Substitutions in a nanobody against a YdhG-like protein

The target is a bacterial YdhG-like domain-containing protein, possibly only one domain of it. Its sequence is: MRRAKPAGEKPPAKKTATKKAVSKNENKTQPTAASVEAFIDGVENETRRRDSRTLLTLMKKITGEPPKMWGASMIGFGKYRYKYESGREGEFFLTGFSPRAASLSVYILPGYEDNSDLLAKLGKHKTGKSCLYINKLEDVDLGVLEKLIARSVAHMRKTYRV

The binder is a 120-residue nanobody, numbered sequentially along its chain rather than by an antibody scheme. Its starting sequence is: QVQLQESGGGLVQPGGSLRLSCAASGSDFKAYLMGWYRQAPGKQREQVATILSDGLANYADSVKGRFTISRDNAKNTVYLQMNSLKPEDTAVYYCNALRLSYREGALDSWGQGTQVTVSS

Modelled complex:
Amino acid sequence: MRRAKPAGEKPPAKKTATKKAVSKNENKTQPTAASVEAFIDGVENETRRRDSRTLLTLMKKITGEPPKMWGASMIGFGKYRYKYESGREGEFFLTGFSPRAASLSVYILPGYEDNSDLLAKLGKHKTGKSCLYINKLEDVDLGVLEKLIARSVAHMRKTYRV
Amino acid sequence: QVQLQESGGGLVQPGGSLRLSCAASGSDFKAYLMGWYRQAPGKQREQVATILSDGLANYADSVKGRFTISRDNAKNTVYLQMNSLKPEDTAVYYCNALRLSYREGALDSWGQGTQVTVSS
């Protein structure tokens, strides 16, 4: 089952490649761990900053991958490749999160179909296409969240053989 | 906090096998994400495998297919079965227990480590 990745935010497979002879294709694929820590340190809301560090530790242990910045505000773990029917390729992370002003986006990329039992037990959240919106980790059962993330990662690894 | 004690390390020839055990003392073992880490001389400690309370596991690429993590929640013990051992697997192996708390964040507990040496 292949699928171009949507989610409220899709992987940015954009056309800036028109100046293809010139620039910085590598900057889109491999941000460094140092910029992740500086980004989290710059999060103004103390609850979001604290919760970001908890998610950082959890997702690192679930995936065994270092955190990396993806785009301006997403912190991603691991990587998989996908291919549109047109032959265009993209990459995205296996799981990740983004601290926002009032909530955390937690990326559950396979979606929720096989996880309705866990979502019912999670606590206060909103669902988006490929992520959960959680105001703060205090609002949710951390053990349930851990299982949701781990199942999502396991699914992605199996589907994309990574 | 939980206290962790590793055992089962030793000297083994390349291609051999070892089984590490980590006994946890204290209650609430099921609340912990358990893991094995290793540190070779002069290198940073690296994650080898982790396992959730329900048995879902993750492995480093370097050990996939050779190592198996498991846990026995009734005995408060986590295991690492290491097969097809290579000299590159030589390290001190540490047990780790992670508990999440919304007040205190991610809380790690570590064992004292057990030496595994793979040498002909």
């Amino acid at each position: 089952m292949r699928r171009a990745k949507p989610a409220g935010e899709k992987p940015p497979a954009k056309k800036t490649a028109t100046k293809k002879a010139v620039s910085k294709n590598e900057n889109k694929t491999q941000p460094t761990a140092a910029s992740v820590e500086a980004f989290i340190d710059g999060v103004e809301n103390e609850t979001r900053r604290r919760d970001s560090r908890t998610l950082l530790t959890l997702m690192k242990k679930i995936t065994g991958e270092p955190p990396k910045m993806w785009g301006a505000s997403m912190i991603g773990f691991g990587k998989y490749r996908y291919k549109y029917e047109s032959g265009r390729e993209g990459e995205f992370f296996l799981t990740g999160f983004s601290p926002r002003a009032a909530s955390l986006s937690v990326y559950i990329l396979p979606g929720y179909e096989d996880n309705s039992d866990l979502l019912a037990k999670l606590g206060k959240h909103k669902t988006g296409k490929s992520c959960l919106y959680i105001n703060k980790l205090e609002d949710v059962d951390l053990g349930v969240l851990e299982k949701l993330i781990a199942r999502s990662v396991a699914h992605m690894r199996k589907t994309y053989r990574v | 906090q939980v206290q962790l004690q590793e055992s089962g390390g030793g000297l083994v020839q390349p291609g051999g096998s070892l089984r590490l055990s980590c006994a946890a003392s204290g209650s609430d073992f099921k609340a912990y994400l358990m893991g094995w880490y290793r540190q070779a001389p002069g290198k940073q400690r690296e994650q080898v495998a982790t396992i959730l309370s329900d048995g879902l596991a993750n492995y480093a690429d370097s050990v996939k297919g050779r190592f198996t993590i498991s846990r026995d929640n009734a005995k408060n013990t986590v295991y690492l079965q290491m097969n097809s051992l290579k000299p590159e697997d030589t390290a001190v192996y540490y047990c780790n227990a992670l508990r999440l708390s919304y007040r205190e964040g991610a809380l790690d507990s570590w064992g004292q480590g057990t030496q595994v040496t793979v040498s002909s």

The site on the target is largely helical, taking in residues from R50 to T63 and from E138 to R157. Nothing here has been assayed: the structures and all changes in binding are model predictions. Each candidate is made from, and compared with, the best design so far, called the reference.

The G105I variant, set against the starting design, is predicted to be a much weaker binder. G105, in the binder's CDR3 loop, only grazes target T54, and with isoleucine there the complex cannot be modelled reliably. A branched side chain may lack room, or the loop may need the flexibility of glycine.

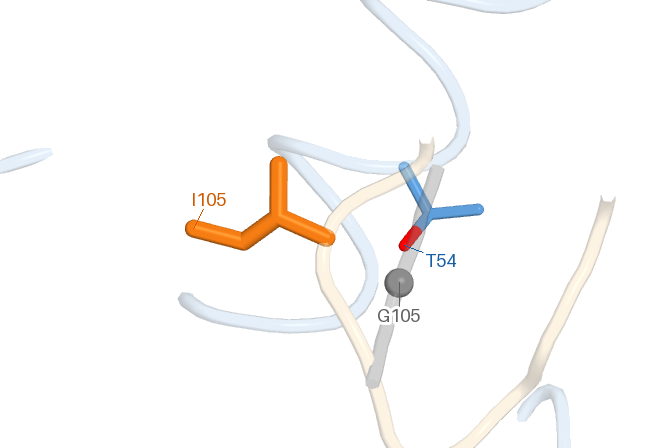
G105I beside target T54, with the old residue in gray, the new in orange and the target in blue. Here and below, any dashes link polar atoms that lie close in one sampled model; the text counts only contacts that most of the models share.

Under L33M, S53D, S101D and Y102R together, predicted affinity moves upward. In CDR1, L33 only brushes target L58, K61 and E146, whereas the flexible M33 packs against K61, I62 and E146. In CDR2, D53 turns a glancing contact with target K147 into a salt bridge. In CDR3, Y102 rests on target E138, while R102 hydrogen-bonds to the backbone of E138 and V140 and lies against L142. D101, like the serine it replaces, hardly reaches L142. The credit cannot be divided, and all four substitutions enter the reference.

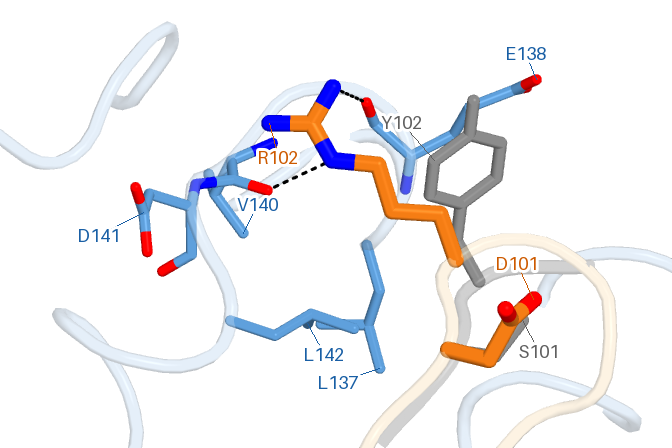
Y102R and S101D with target E138, V140 and L142.

The variant carrying D53E and N58V is a much weaker predicted binder than the reference, with no dependable pose. Binder N58, in CDR2, hydrogen-bonds to target R157 and the backbone of T63, which a valine side chain cannot do. Glutamate keeps the charge at 53 but may overreach target K147. Either change could be responsible.

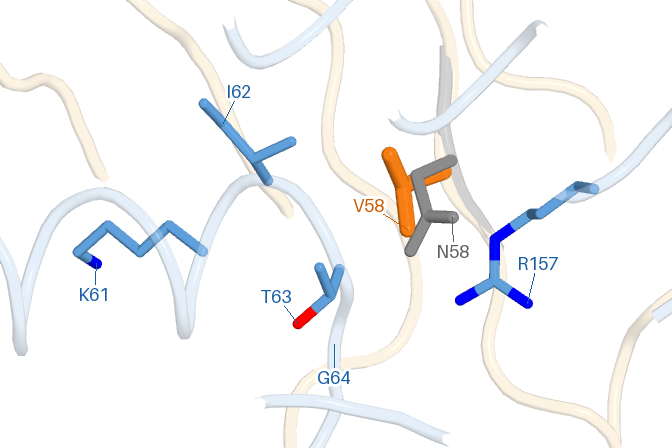
N58V, laid onto the reference pose, near target I62, T63 and R157.

Set against the reference, the variant with L52S and L100Y is expected to bind far more weakly, and its placement is uncertain. Binder L52, in CDR2, covers target E146, K147 and A150, while L100, in CDR3, packs on target L58 and L142. Serine plausibly leaves a gap at one patch, and tyrosine may crowd the other.

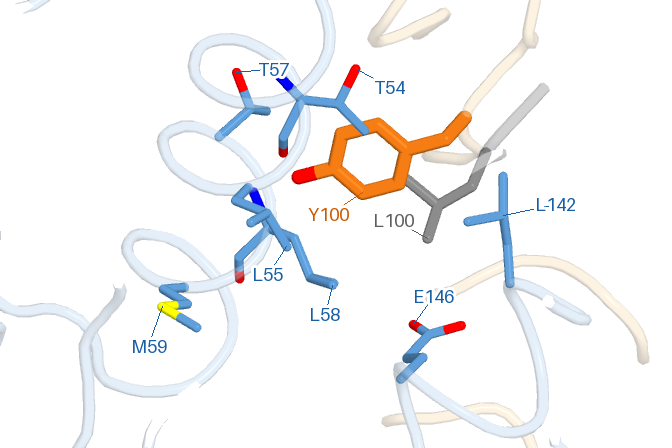
L100Y, laid onto the reference pose, among target residues including L58 and L142.

Under D53G, computed affinity drops sharply. The salt bridge to target K147 disappears, and the losses spread: binder Q47 stops packing on target K61, and binder T50 and N58 lose their hydrogen bonds to the backbone of K61 and T63. The starting design makes those contacts with serine at 53, so glycine may loosen CDR2 as well as remove a charge.

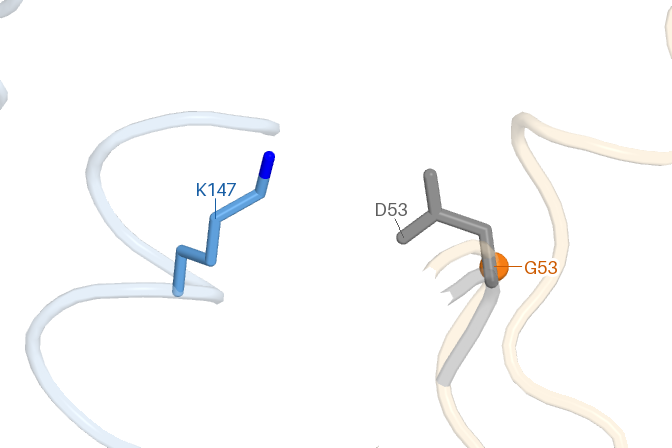
D53G beside target K147.

The M33F variant is a far weaker binder than the reference in the model. Methionine fits against target K61, I62 and E146, but phenylalanine yields no convincing complex. Both are hydrophobic, so the likely difficulty is the width and rigidity of the ring.

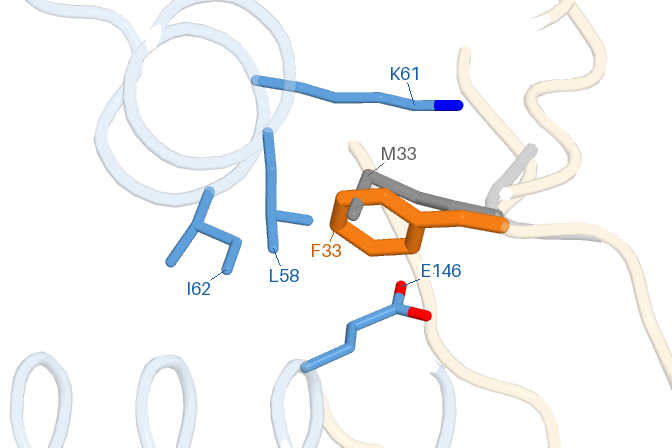
M33F with target L58, K61, I62 and E146.

The variant combining L56M and D101L, compared with the reference, is predicted to bind much less well and finds no settled position. Binder L56, in CDR2, lies on target A150, R151 and A154, a surface that may suit compact leucine better than methionine. D101 has little contact to lose, though leucine there could alter the loop. The two effects cannot be separated.

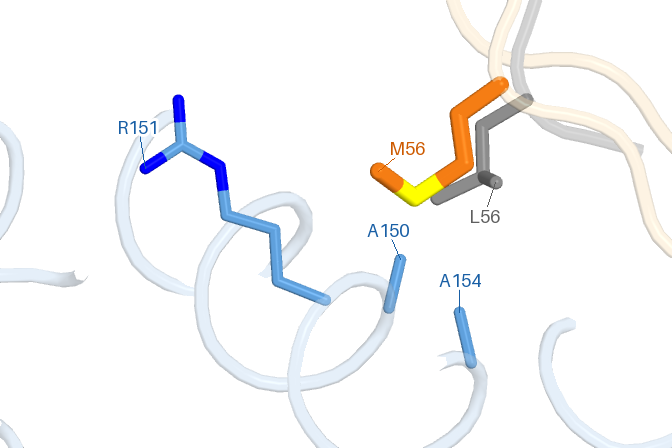
L56M over target A150, R151 and A154.

Under N58Y, predicted affinity falls steeply, and the pose becomes unreliable. The small amide of asparagine reaches both target R157 and the backbone of T63. Tyrosine can also form hydrogen bonds, but its hydroxyl sits beyond a large ring, probably too far out to serve the same partners.

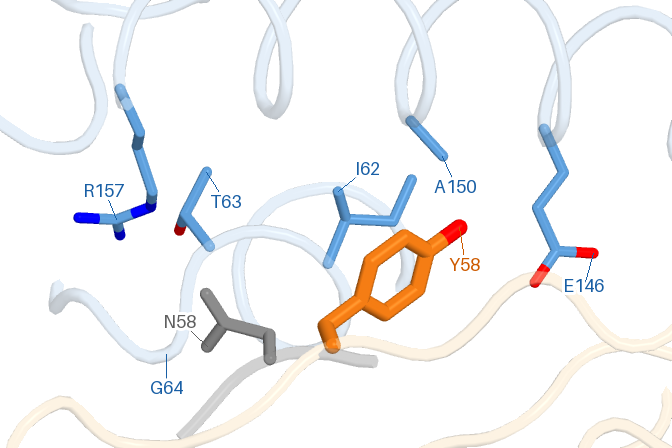
N58Y near target I62, T63 and R157.

With D53E and L56F, the binder is computed to be much weaker than the reference, and no trustworthy pose emerges. The acid facing target K147 is lengthened, and a ring replaces the leucine on target A150, R151 and A154. Either could disturb the fit of CDR2; D53E again has a companion, so its own effect is unknown.

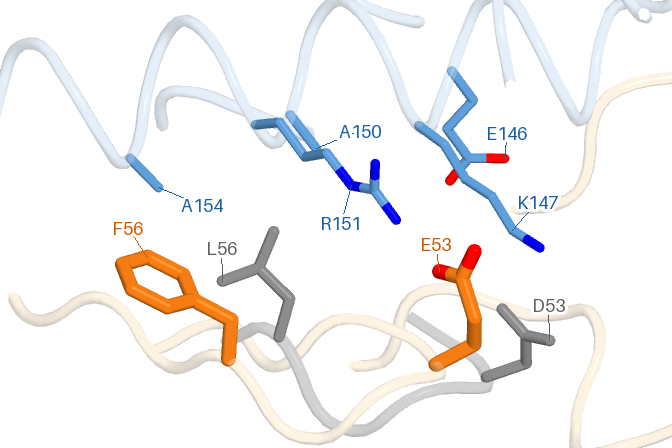
L56F and D53E along target K147, A150, R151 and A154.

The variant with L100V and G105N, set against the reference, is a far weaker predicted binder, without a well-defined complex. Valine may be too short to span target L58 and L142 as leucine does. Asparagine, like isoleucine earlier, puts a side chain near target T54 where glycine has none, and may contribute to the loss.

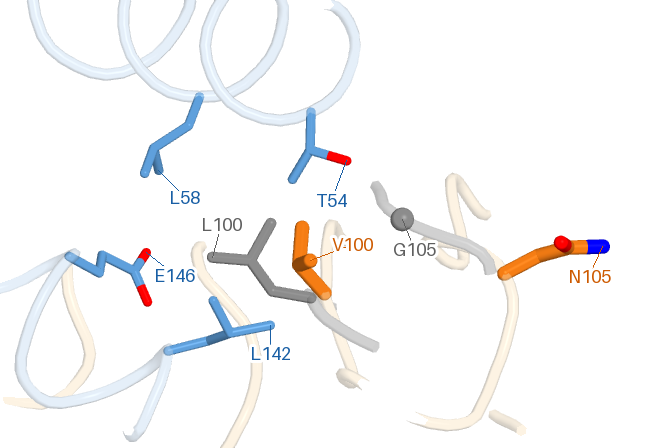
L100V and G105N, laid onto the reference pose, with target T54, L58 and L142.

Under M33D, modelled affinity declines greatly, and the binder cannot be placed with confidence. Aspartate might seem a partner for target K61, but it is too short to reproduce the packing of methionine. It would also bring negative charge toward hydrophobic I62 and acidic E146.

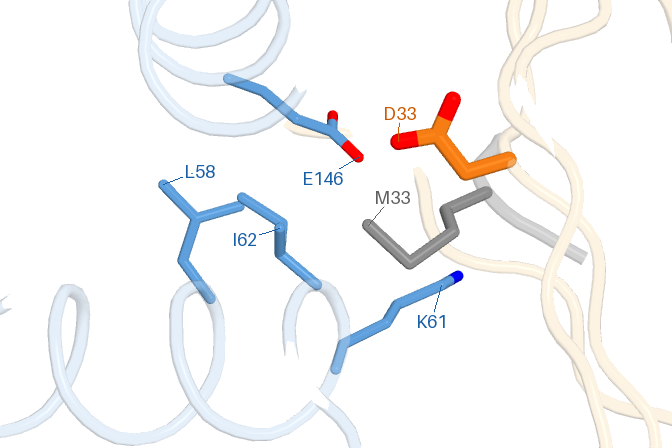
M33D with target L58, K61, I62 and E146.

The L98D variant is predicted to be a much weaker binder than the reference, with its pose left in doubt. Binder L98, in CDR3, packs on target K61, whose charge is already met by binder D108. The inference is that this position needs to cover the lysine's hydrocarbon stem, a task ill suited to a carboxylate.

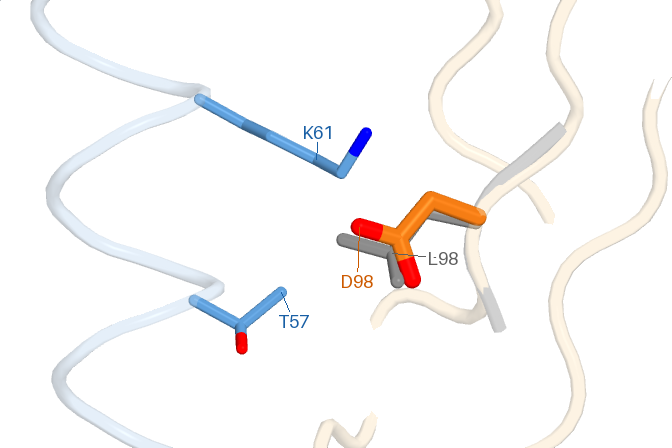
L98D, laid onto the reference pose, beside target T57 and K61.

Measured against the reference in the model, the variant with M33N and L52H binds far more weakly and has no reliable orientation. Both substitutions put polar groups where the binder has hydrophobic packing: position 33 on target K61, I62 and E146, and position 52 on E146, K147 and A150. Burying either group could be costly.

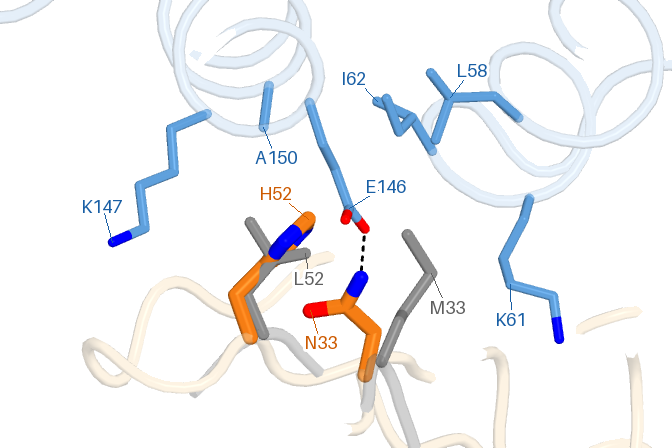
L52H and M33N near target K61, I62, E146, K147 and A150.

Under L52I, predicted affinity rises, and isoleucine joins the reference. It keeps leucine's packing on target E146 and K147, though not on A150 in this structure. The contacts do not explain the gain. Isoleucine preserves size and hydrophobicity, and its branch near the backbone may steady the local conformation.

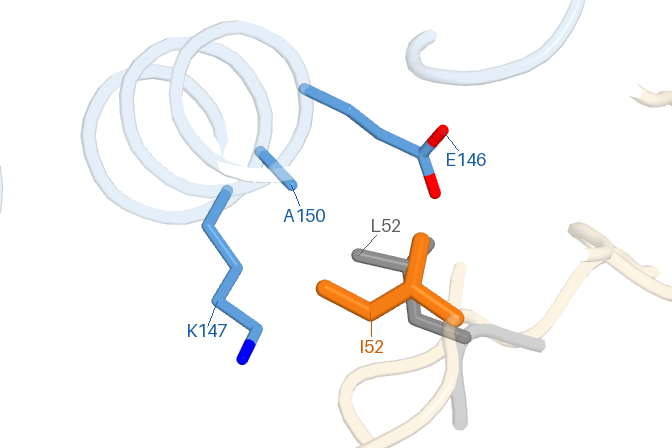
L52I against target E146, K147 and A150.

The variant carrying D28N and Y32S is a stronger predicted binder than the reference, and both substitutions are kept. These CDR1 positions make no lasting contact with the target before or after. Any benefit from removing the charge or the ring is presumably indirect.

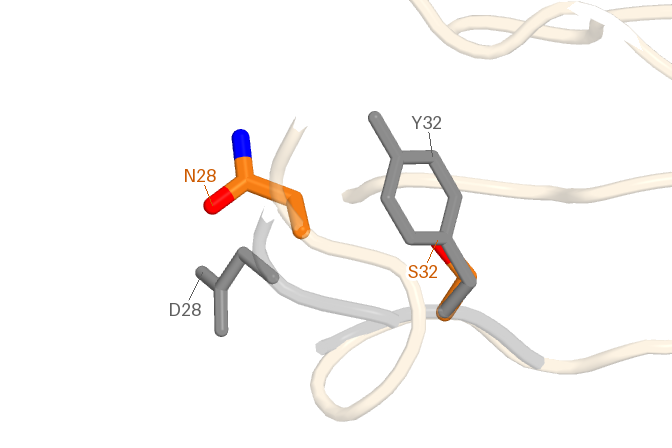
D28N and Y32S, with no target residue near enough to draw.

The variant with A31G and E104R, set against the reference, is also expected to bind more strongly, and it becomes the reference. In CDR1, G31 just reaches target E146, which alanine does not. Position 104, in CDR3, has no stable contact with either charge. So small a change in contacts leaves the gain unexplained.

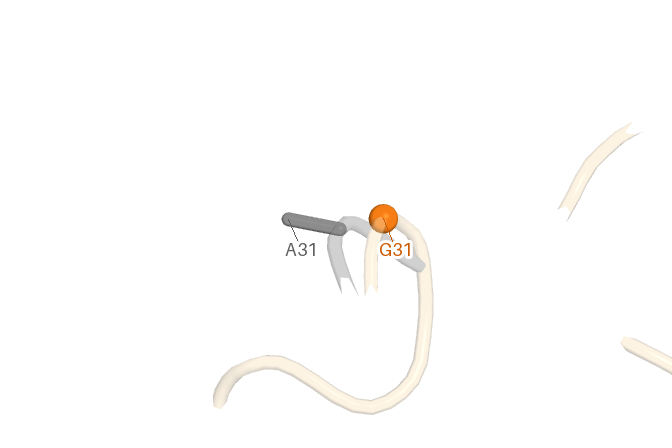
A31G in the binder, with no target residue near enough to draw.

Under M33E, computed affinity moves far downward. The nanobody adopts a different pose, in which E33 forms a salt bridge with target R100 instead of packing on K61, I62 and E146. A charge seems poorly tolerated at the original patch, and a new ion pair elsewhere does not compensate.

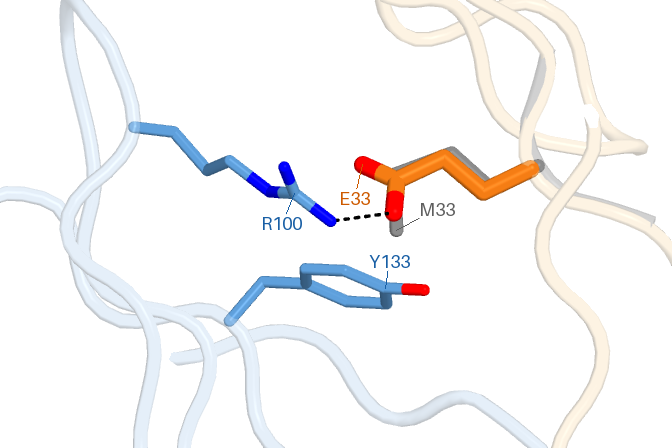
M33E near target R100 and Y133, with the previous binder laid onto the new pose.

The variant with M33Q and D108A is a much weaker predicted binder than the reference, and no credible pose is found. Glutamine has roughly the reach of methionine but a polar tip, while alanine removes the salt bridge from CDR3 to target K61. Both affect the surroundings of that lysine, and neither can be blamed alone.

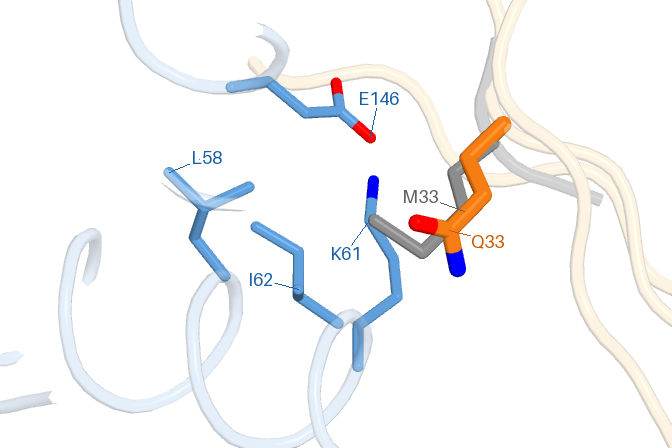
M33Q with target L58, K61, I62 and E146.

The best design overall carries D28N, A31G, Y32S, L33M, L52I, S53D, S101D, Y102R and E104R. It is predicted to bind far better than the starting design, through a confidently modelled interface. Its sequence is: QVQLQESGGGLVQPGGSLRLSCAASGSNFKGSMMGWYRQAPGKQREQVATIIDDGLANYADSVKGRFTISRDNAKNTVYLQMNSLKPEDTAVYYCNALRLDRRRGALDSWGQGTQVTVSS

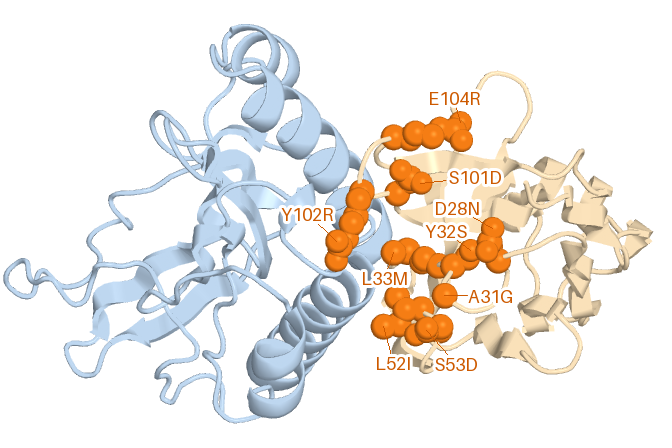
The final complex, with the target pale blue, the binder pale orange and the substituted side chains as orange spheres.

The predictions favor a binder that surrounds target K61. Binder D108 supplies the opposite charge, and Y37 and N96 hydrogen-bond to the lysine, while Q47 and T50 bond to its backbone; those four polar residues are never varied. Hydrophobic side chains of moderate size do the packing: methionine at 33 and leucine at 98 around K61, isoleucine at 52 and leucine at 56 along the helix from E146 to A154, and leucine at 100 on target L58 and L142. Around them, the preferred design has aspartate at 53 for target K147, asparagine at 58 for T63 and R157, and arginine at 102 for the backbone of E138 and V140.

The predictions disfavor acids at 33 and 98, aromatic rings at 33 and 58, glycine at 53, and isoleucine in place of glycine at 105. More tentatively, since the evidence comes from paired substitutions, they disfavor polar residues at 33 and 52, replacing the leucines at 56 and 100, and removing the charge at 108.